# Designing a nanobody against the co-chaperonin GroES

The target is the co-chaperonin GroES from the Terrabacteria group: MIRPLEDYVVLSVKKEEKTTVSGIILATEDKDKPAMGKVISIGPKVENIKVNDEVIYQSYAGTKVKLDEVEYLLVQSKNILAIVEK

The starting binder is a nanobody, numbered sequentially rather than by an antibody scheme: QVQLQESGGGLVQAGGSLRLSCAASGGTYPIYVMGWFRQAPGKEREFVAASDWSRGRTYYADSVRGRFTISRDNAKNTVYLEMNSLKPEDTAVYYCAAVDVPIPPPSSEEFYDFWGQGTQVTVSS

Computed backbone of the complex, before any changes:
Amino acid sequence: MIRPLEDYVVLSVKKEEKTTVSGIILATEDKDKPAMGKVISIGPKVENIKVNDEVIYQSYAGTKVKLDEVEYLLVQSKNILAIVEK
Amino acid sequence: QVQLQESGGGLVQAGGSLRLSCAASGGTYPIYVMGWFRQAPGKEREFVAASDWSRGRTYYADSVRGRFTISRDNAKNTVYLEMNSLKPEDTAVYYCAAVDVPIPPPSSEEFYDFWGQGTQVTVSS
């Protein structure tokens, strides 16, 4: 478990892979898709965001961190743009 | 939206075996984590087992390790729980749970977004 400092948030994101008709995996940027993630942990100064919220965050913001074979995104709360309501 | 349907519960004698199934529909394949929790009357719901596709691992509560086996059929979006050497203390409602992103740890129920209705397992002597 990553415990973020200050106003940082740890996000888990669903990885998307695009393949061609031949099955070759393309590692491309998709700037038209929303950047969405689940909040795994929050720093002590984070306000109005809770663990397990689904959020929209600033595209390409934050730092990728791999832990236990899983890649997480460590992002400041100012770069979280919205919480997805159910 | 992912929907989960458990099956395979029932009444069994101590020492016996049961196989639970949980079929998922409405989600994107594969679902990253699928697992089982159980709740006996008057007790907290507790973790039983999980299949974590994102890490390629399975996880078991200590109370069931060596007796229960979780497996997954990705073609059917179905997870199975083979329960062997059943004991009266295994009596509970068993819930299938799933989440569509990696989570740490897979035993923490708070991160699971999708839950089945539960299936009763009763182990008698």

All structures and binding effects below are computed predictions, and none has been measured.

## 1. R55→T and D113→P

The interaction made by the variant carrying R55→T and D113→P is predicted to lose strength against the incumbent, which is the starting design. In the incumbent, R55 in CDR2 hydrogen-bonds to the target's Y72 and D68 backbone and rests against V70. D113 in CDR3 forms a salt bridge with the target's K38.

The variant has no reliable pose. Threonine lacks arginine's reach and proline lacks aspartate's charge, so either mutation could be responsible.

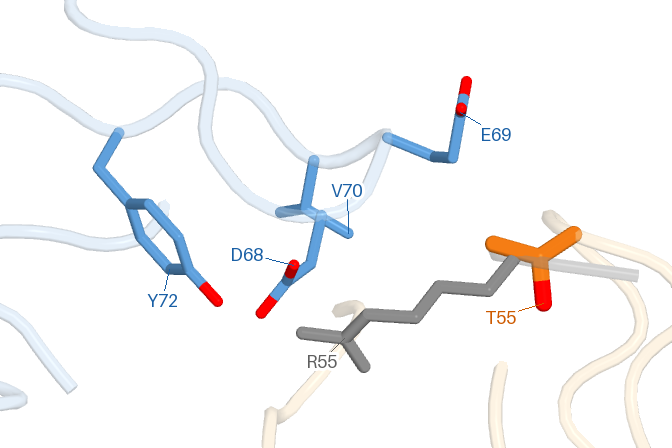
R55→T laid onto the earlier pose near D68, V70 and Y72, with the old side chain gray, the new one orange and target residues blue. Only one of the repeated predictions is pictured each time, with dashes for its possible hydrogen bonds; the text counts only contacts that most of the models share.

## 2. I103→P

In the model, I103→P seems to hurt binding. I103, in CDR3, only grazes the target's Y72, yet with proline here the binder cannot be placed with confidence. So faint a contact hardly explains the result. Proline restricts the backbone and removes its amide hydrogen, so it may distort the loop that presents the neighboring residues.

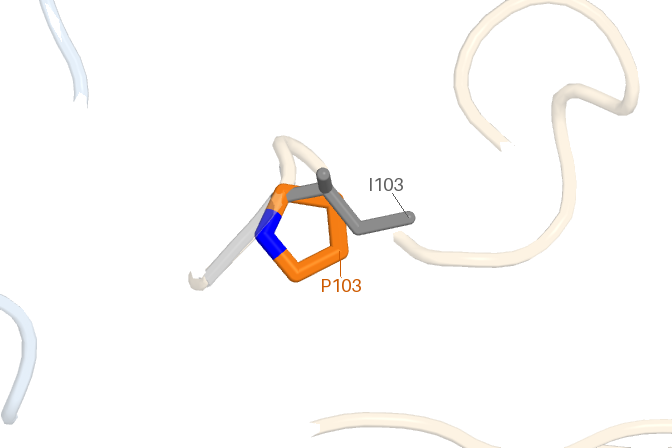
I103→P, with no target residue close enough to be drawn.

## 3. Y32→V

Predicted binding strength for the Y32→V variant is lower than for the incumbent. Y32 in CDR1 brushes the target's K14 and K15. With valine, the binder adopts a different pose, in which V32 lightly touches the target's I40. The aromatic ring may help hold the binding loops in shape, a role its sparse contacts would not reveal.

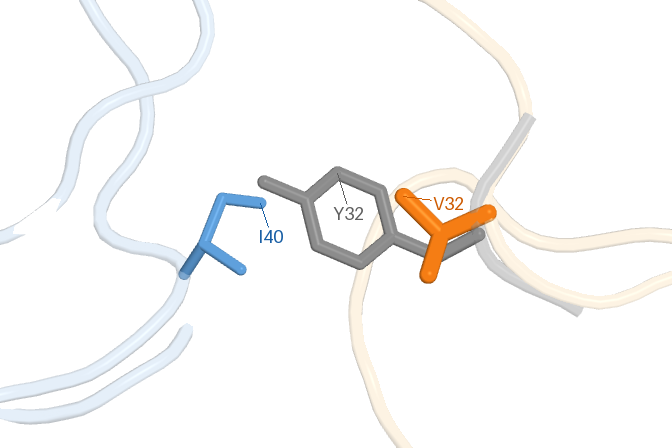
Y32→V near the target's I40, with the old binder laid onto the new pose.

## 4. D100→E and V101→S

The variant with D100→E and V101→S is expected to bind far less strongly. In the incumbent's CDR3, D100 lies against the target's K14 and forms a salt bridge with it, while V101 nestles among S12, V13, K14 and K38.

No dependable pose emerges. Glutamate keeps the charge but moves it outward, and serine gives up a nonpolar surface suited to the lysines' hydrocarbon stems. The two effects cannot be separated.

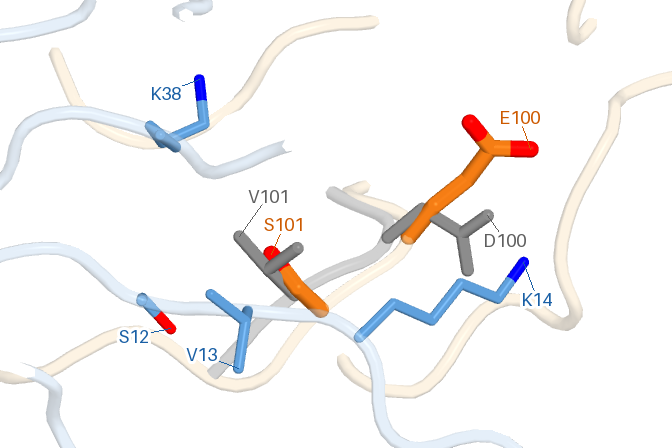
D100→E and V101→S laid onto the earlier pose, beside the target's S12, V13, K14 and K38.

## 5. P30→L

With P30→L, binding to the target rises, per the model. P30 in CDR1 has no lasting contact, whereas L30 makes a backbone-to-backbone hydrogen bond with the target's K15. Nearby, the binder's T28 gains a similar bond with E17, and Y29 settles against E16.

The likely reason is that removing proline frees the backbone and restores an amide hydrogen, letting CDR1 pair with this target loop. This variant becomes the incumbent.

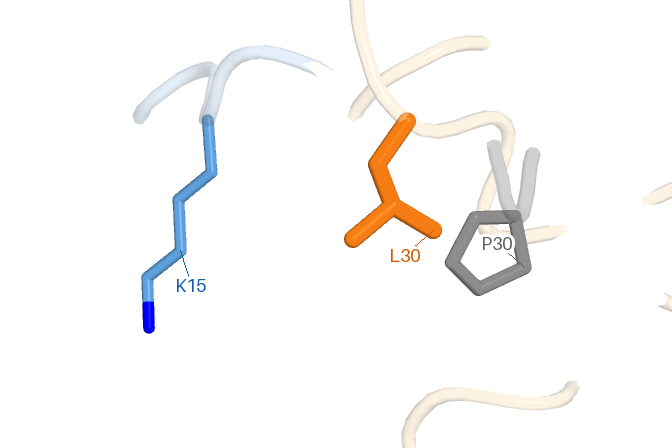
P30→L beside the target's K15, with the old binder laid onto the new pose.

## 6. Y29→Q

The Y29→Q variant's computed binding underperforms the incumbent's. The ring of Y29 in CDR1 lies against the target's K14 and E16, while glutamine finds no stable contact. The binder's L30 now leans on E17, but the backbone bonds from T28 to E17 and from L30 to K15 both disappear. This suggests that the ring holds CDR1 where its backbone can pair with the target.

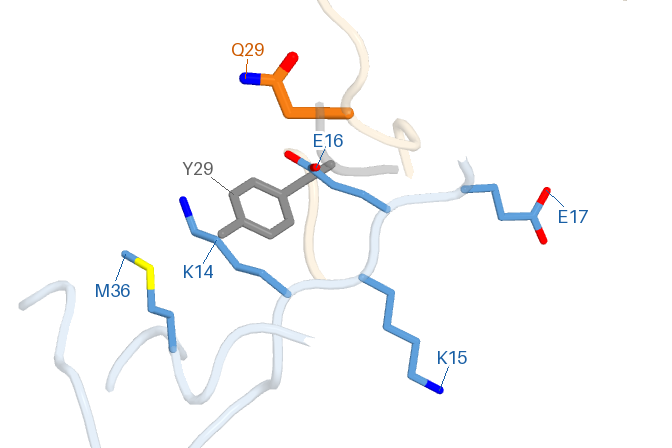
Y29→Q among the target's K14, K15, E16, E17 and M36.

## 7. R57→K and F111→Q

The interaction made with R57→K and F111→Q is predicted to be weaker than the incumbent's. In CDR2, R57 has a salt bridge with the target's D68 that lysine does not maintain. In CDR3, F111 covers the target's I40, V51 and N52, whereas glutamine only skims K38 and N52.

The binder's E110 also loses its backbone hydrogen bond to N52, although Y29 gains contact with K15. A polar amide seems a poor cover for the nonpolar I40 and V51, but this variant does not isolate that effect.

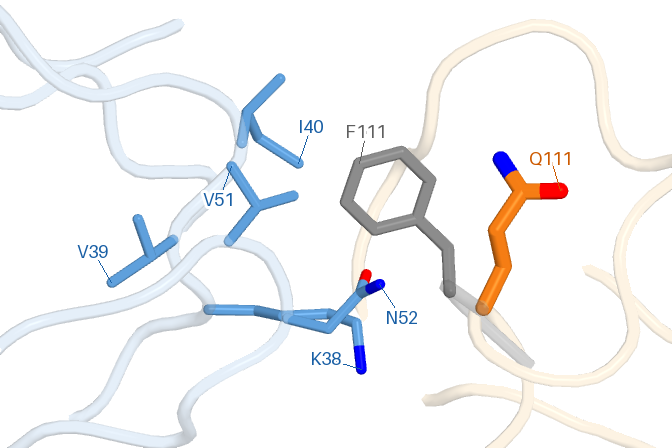
F111→Q facing the target's K38, I40, V51 and N52.

## 8. R57→Y, D100→Y and P102→F

Together, R57→Y, D100→Y and P102→F seem to hurt modelled binding severely. The first two remove the charges that pair with the target's D68 and K14. The third replaces a compact CDR3 residue that sits against the target's V70 and hydrogen-bonds to S12 through its backbone.

The model finds no convincing placement. Lost charge pairing and crowding by the new rings are both plausible causes.

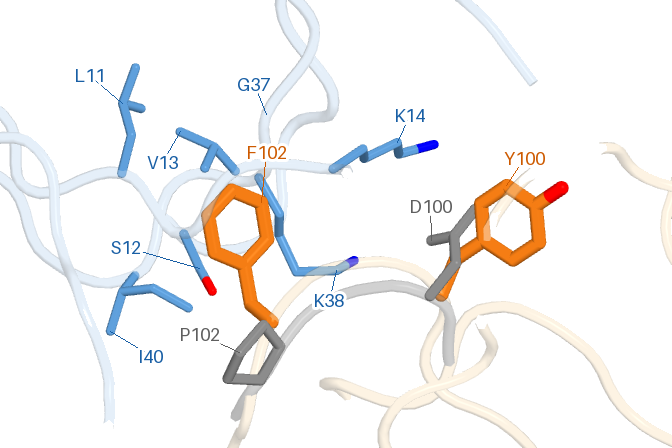
D100→Y and P102→F laid onto the earlier pose, near the target's S12, V13, K14, K38 and I40.

## 9. L30→S and R57→K

Predicted binding strength with L30→S and R57→K is about level with the incumbent, which stays. S30 keeps the backbone pairing with the target's K15 and adds another hydrogen bond to that residue's backbone. The binder's Y29 also picks up K15, while K57 is only just in touch with the target's D68.

Position 30 therefore seems to contribute mainly through its backbone. Unless serine offsets a loss, R57→K costs little, making F111→Q the likelier cause of the decline in variant 7.

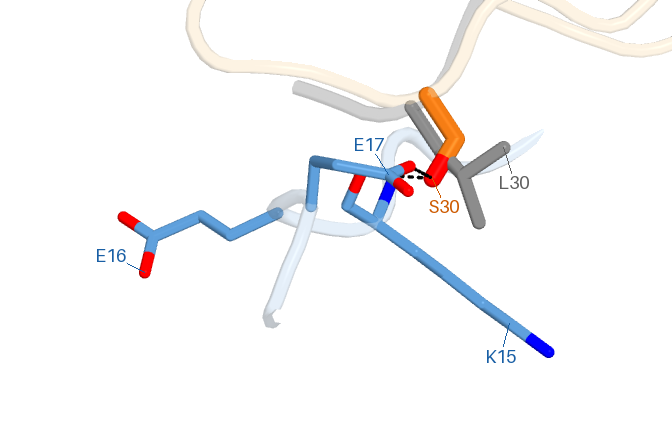
L30→S alongside the target's K15, E16 and E17.

## 10. Y29→F and F111→W

The variant with Y29→F and F111→W is expected to bind more strongly. F29 retains the target's K14 and E16 and adds M36, whose nonpolar side chain plausibly suits a ring with no hydroxyl. W111 retains I40, V51 and N52, and its broader ring extends to K38.

Both mutations enlarge the packed surface, so neither can take sole credit. Both are carried forward in the new incumbent.

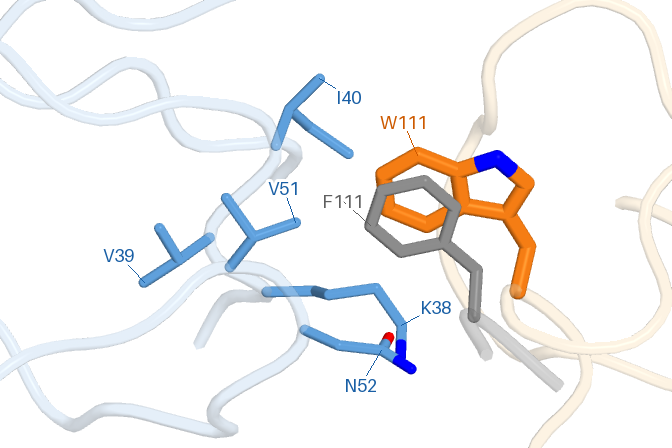
F111→W against the target's K38, I40, V51 and N52.

## 11. F29→Y, P102→V and W111→F

With F29→Y, P102→V and W111→F, binding drops, per the model. Restoring the earlier rings gives up the target's M36 at position 29 and K38 at position 111. V102 keeps proline's contacts with the target's S12 and V70, though the neighboring V101 loses V13. The reversions could account for the decline by themselves, so little is learned about valine.

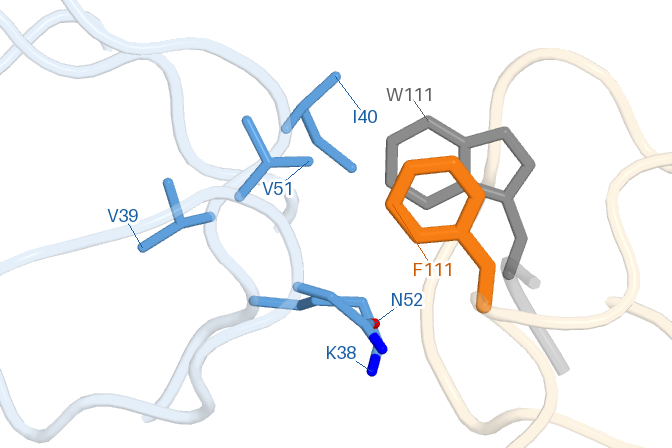
W111→F near the target's K38, I40, V51 and N52.

## 12. F29→W and W111→Y

Computed binding with F29→W and W111→Y falls far short of the incumbent's. W29 keeps the target's K14, E16 and M36 and adds K15. Y111, however, makes only glancing contact with M1, K38, I40, V51 and N52, and the binder's V101 loses V13.

Tyrosine's hydroxyl may sit poorly on the nonpolar patch, or tryptophan may strain CDR1. Either way, touching more residues does not guarantee a better fit.

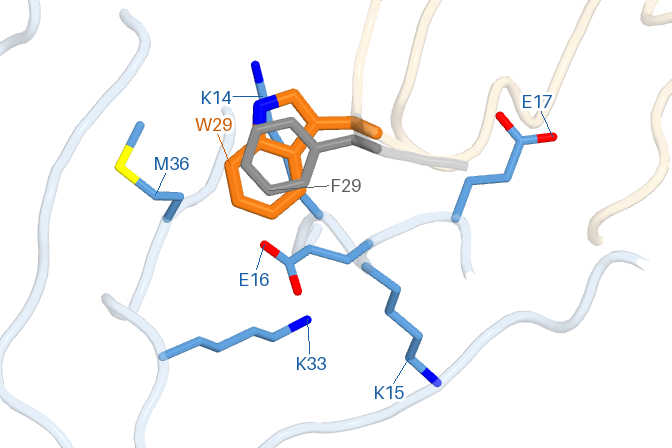
F29→W among the target's K14, K15, E16 and M36.

## 13. R55→F and D100→I

The interaction made with R55→F and D100→I is predicted to lose much of its strength. In the incumbent, R55 forms a salt bridge with the target's D68, a hydrogen bond with Y72 and a close contact with V70. D100 pairs with the target's K14.

The variant yields no trustworthy pose. Nonpolar replacements could offer packing but cannot partner either charge, which probably matters at one site or both.

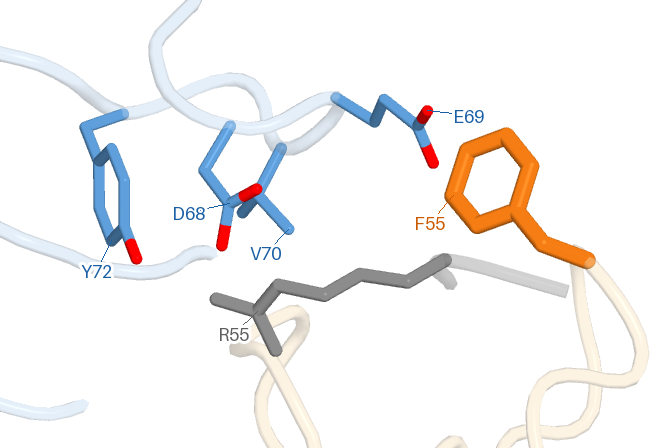
R55→F laid onto the earlier pose, near the target's D68, V70 and Y72.

## 14. R57→S and E110→T

In the model, R57→S and E110→T seem to make little difference to binding, and neither is retained. R57 has no persistent contact in this incumbent, and neither does serine. In CDR3, T110 makes the same backbone hydrogen bond to the target's N52 as glutamate does. A bond made by the main chain can survive a change of side chain, which probably explains the tolerance.

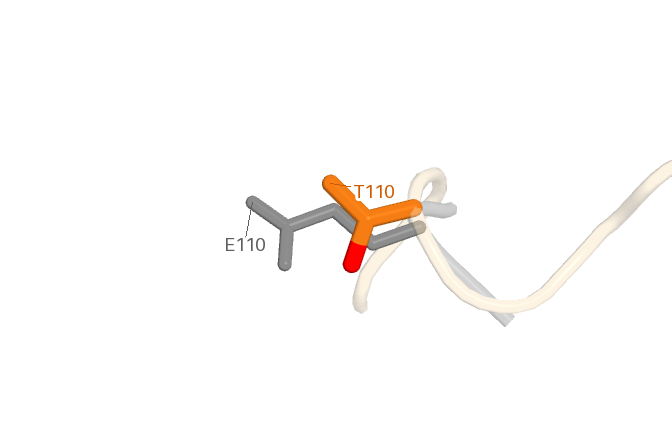
E110→T, with no target residue near enough to be shown.

## 15. W111→M

Predicted binding strength for the W111→M variant is below the incumbent's. Tryptophan sits firmly on the target's K38, I40, V51 and N52, while methionine loses V51 and only brushes the rest. This single mutation suggests that being hydrophobic is not enough here. The patch appears to favor a broad, rigid ring over a narrow, flexible chain.

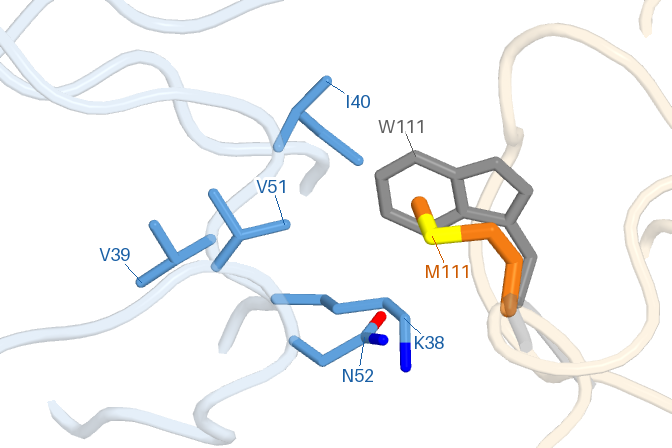
W111→M facing the target's K38, I40, V51 and N52.

## 16. P102→A, P105→D and E110→T

The variant with P102→A, P105→D and E110→T, all in CDR3, is expected to bind more strongly and becomes the incumbent. A102 preserves the backbone bond to the target's S12 and the contact with V70, and T110 preserves the backbone bond to N52. Position 105 has no regular contact before or after. Elsewhere, the binder's R55 loses its bond to Y72, and V101 loses V13.

The contacts do not explain the gain. Removing prolines may let the loop relax, but no mutation is isolated.

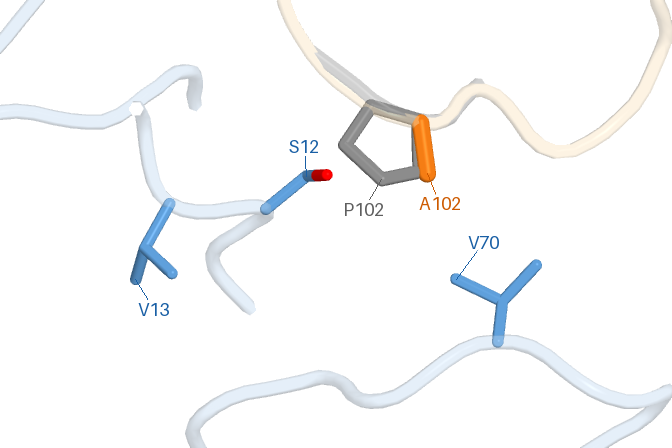
P102→A beside the target's S12, V13 and V70.

## 17. A102→I

With A102→I, modelled binding to the target drops. Isoleucine still bonds to the target's S12 through its backbone and still meets V70, but the binder's R55 loses its hydrogen bond to the D68 backbone. Since R55 also rests on V70, a bulkier neighbor may nudge it out of place. A preference for small residues here would also fit the phenylalanine and valine variants, though those carry other mutations.

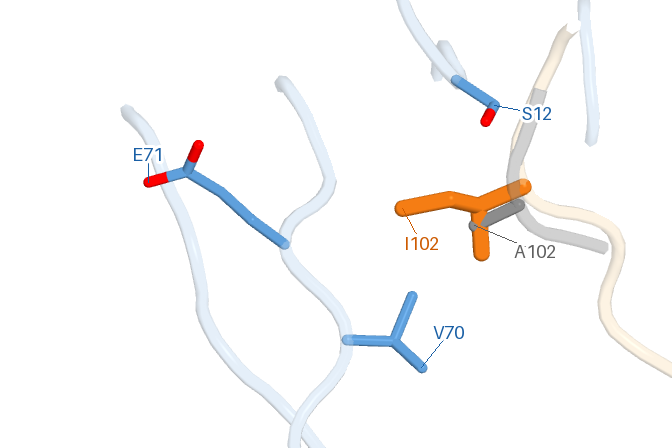
A102→I near the target's S12, V70 and E71.

## 18. T28→I and Y32→F

Computed binding with T28→I and Y32→F roughly parallels that of the incumbent, which is kept. I28 preserves the backbone pairing with the target's E17. F32 packs against the target's K15, where tyrosine only grazes V13 and K15, while the binder's framework residue N77 loses a hydrogen bond to E17.

Small gains and losses may cancel. Set beside the valine variant, this suggests that the ring at position 32 matters more than its hydroxyl.

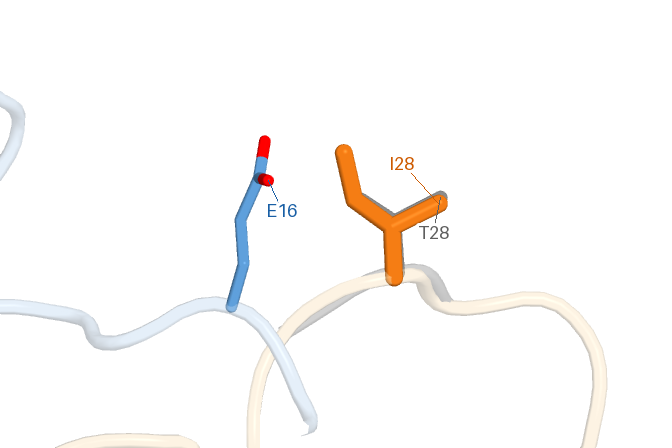
T28→I near the target's E16.

## 19. T28→D, L30→P and P104→K

Together, T28→D, L30→P and P104→K are predicted to weaken the interaction greatly. In the incumbent, T28 and L30 pair with the backbone of the target's E17 and K15, and P104 in CDR3 lies against M1 and I40.

The variant's pose is too uncertain to read. Proline at position 30 reverses an earlier gain, aspartate brings negative charge toward the target's E16 and E17, and lysine puts a charge on a nonpolar surface. Any of these could contribute.

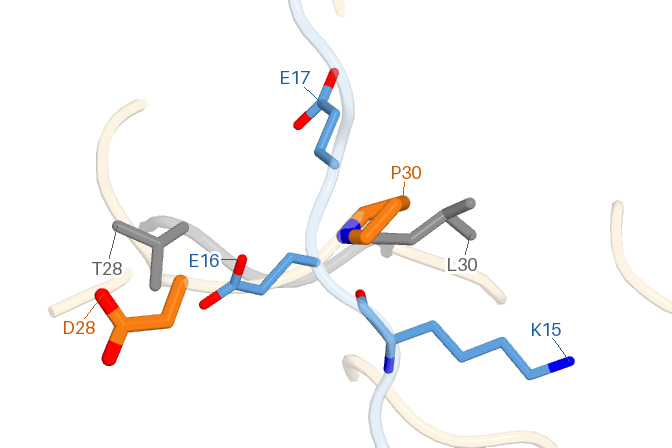
T28→D and L30→P laid onto the earlier pose, beside the target's K15, E16 and E17.

## What the predictions favor

The best design overall is variant 16: QVQLQESGGGLVQAGGSLRLSCAASGGTFLIYVMGWFRQAPGKEREFVAASDWSRGRTYYADSVRGRFTISRDNAKNTVYLEMNSLKPEDTAVYYCAAVDVAIPDPSSETWYDFWGQGTQVTVSS

It carries Y29→F, P30→L, P102→A, P105→D, E110→T and F111→W. Its modelled interface is confident, and it is predicted to bind far better than the starting design.

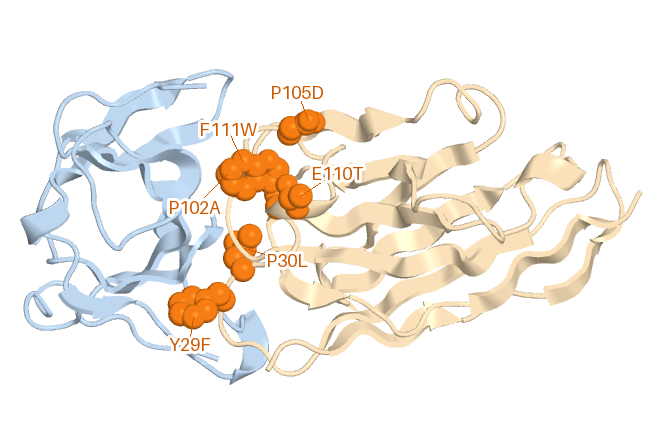
The whole final complex, with the target pale blue, the binder pale orange and the side chains that differ from the start as orange spheres.

Along the target's K14 to E17, the predictions favor a CDR1 that pairs backbone to backbone through positions 28 and 30. Leucine or serine serves at 30. A ring at 29 appears to anchor this stretch, with phenylalanine also reaching M36, and a ring at 32 seems to support the pose.

In CDR3, they favor tryptophan at 111 over the target's K38, I40, V51 and N52, and a small residue at 102 beside S12 and V70. V101 and P104 supply compact nonpolar packing, and position 110 bonds to N52 through its backbone. The best design also keeps the binder's D100, D113 and R55 paired with the target's K14, K38 and D68, respectively. Those three, like V101 and P104, were changed only in combinations, so their individual importance is inferred. Position 57 appears tolerant of lysine or serine.

The predictions argue against proline at 30 or 103, losing the ring at 29 or 32, extra bulk at 102, a flexible or polar side chain at 111, and stripping the charges that meet the target's K14, K38 and D68.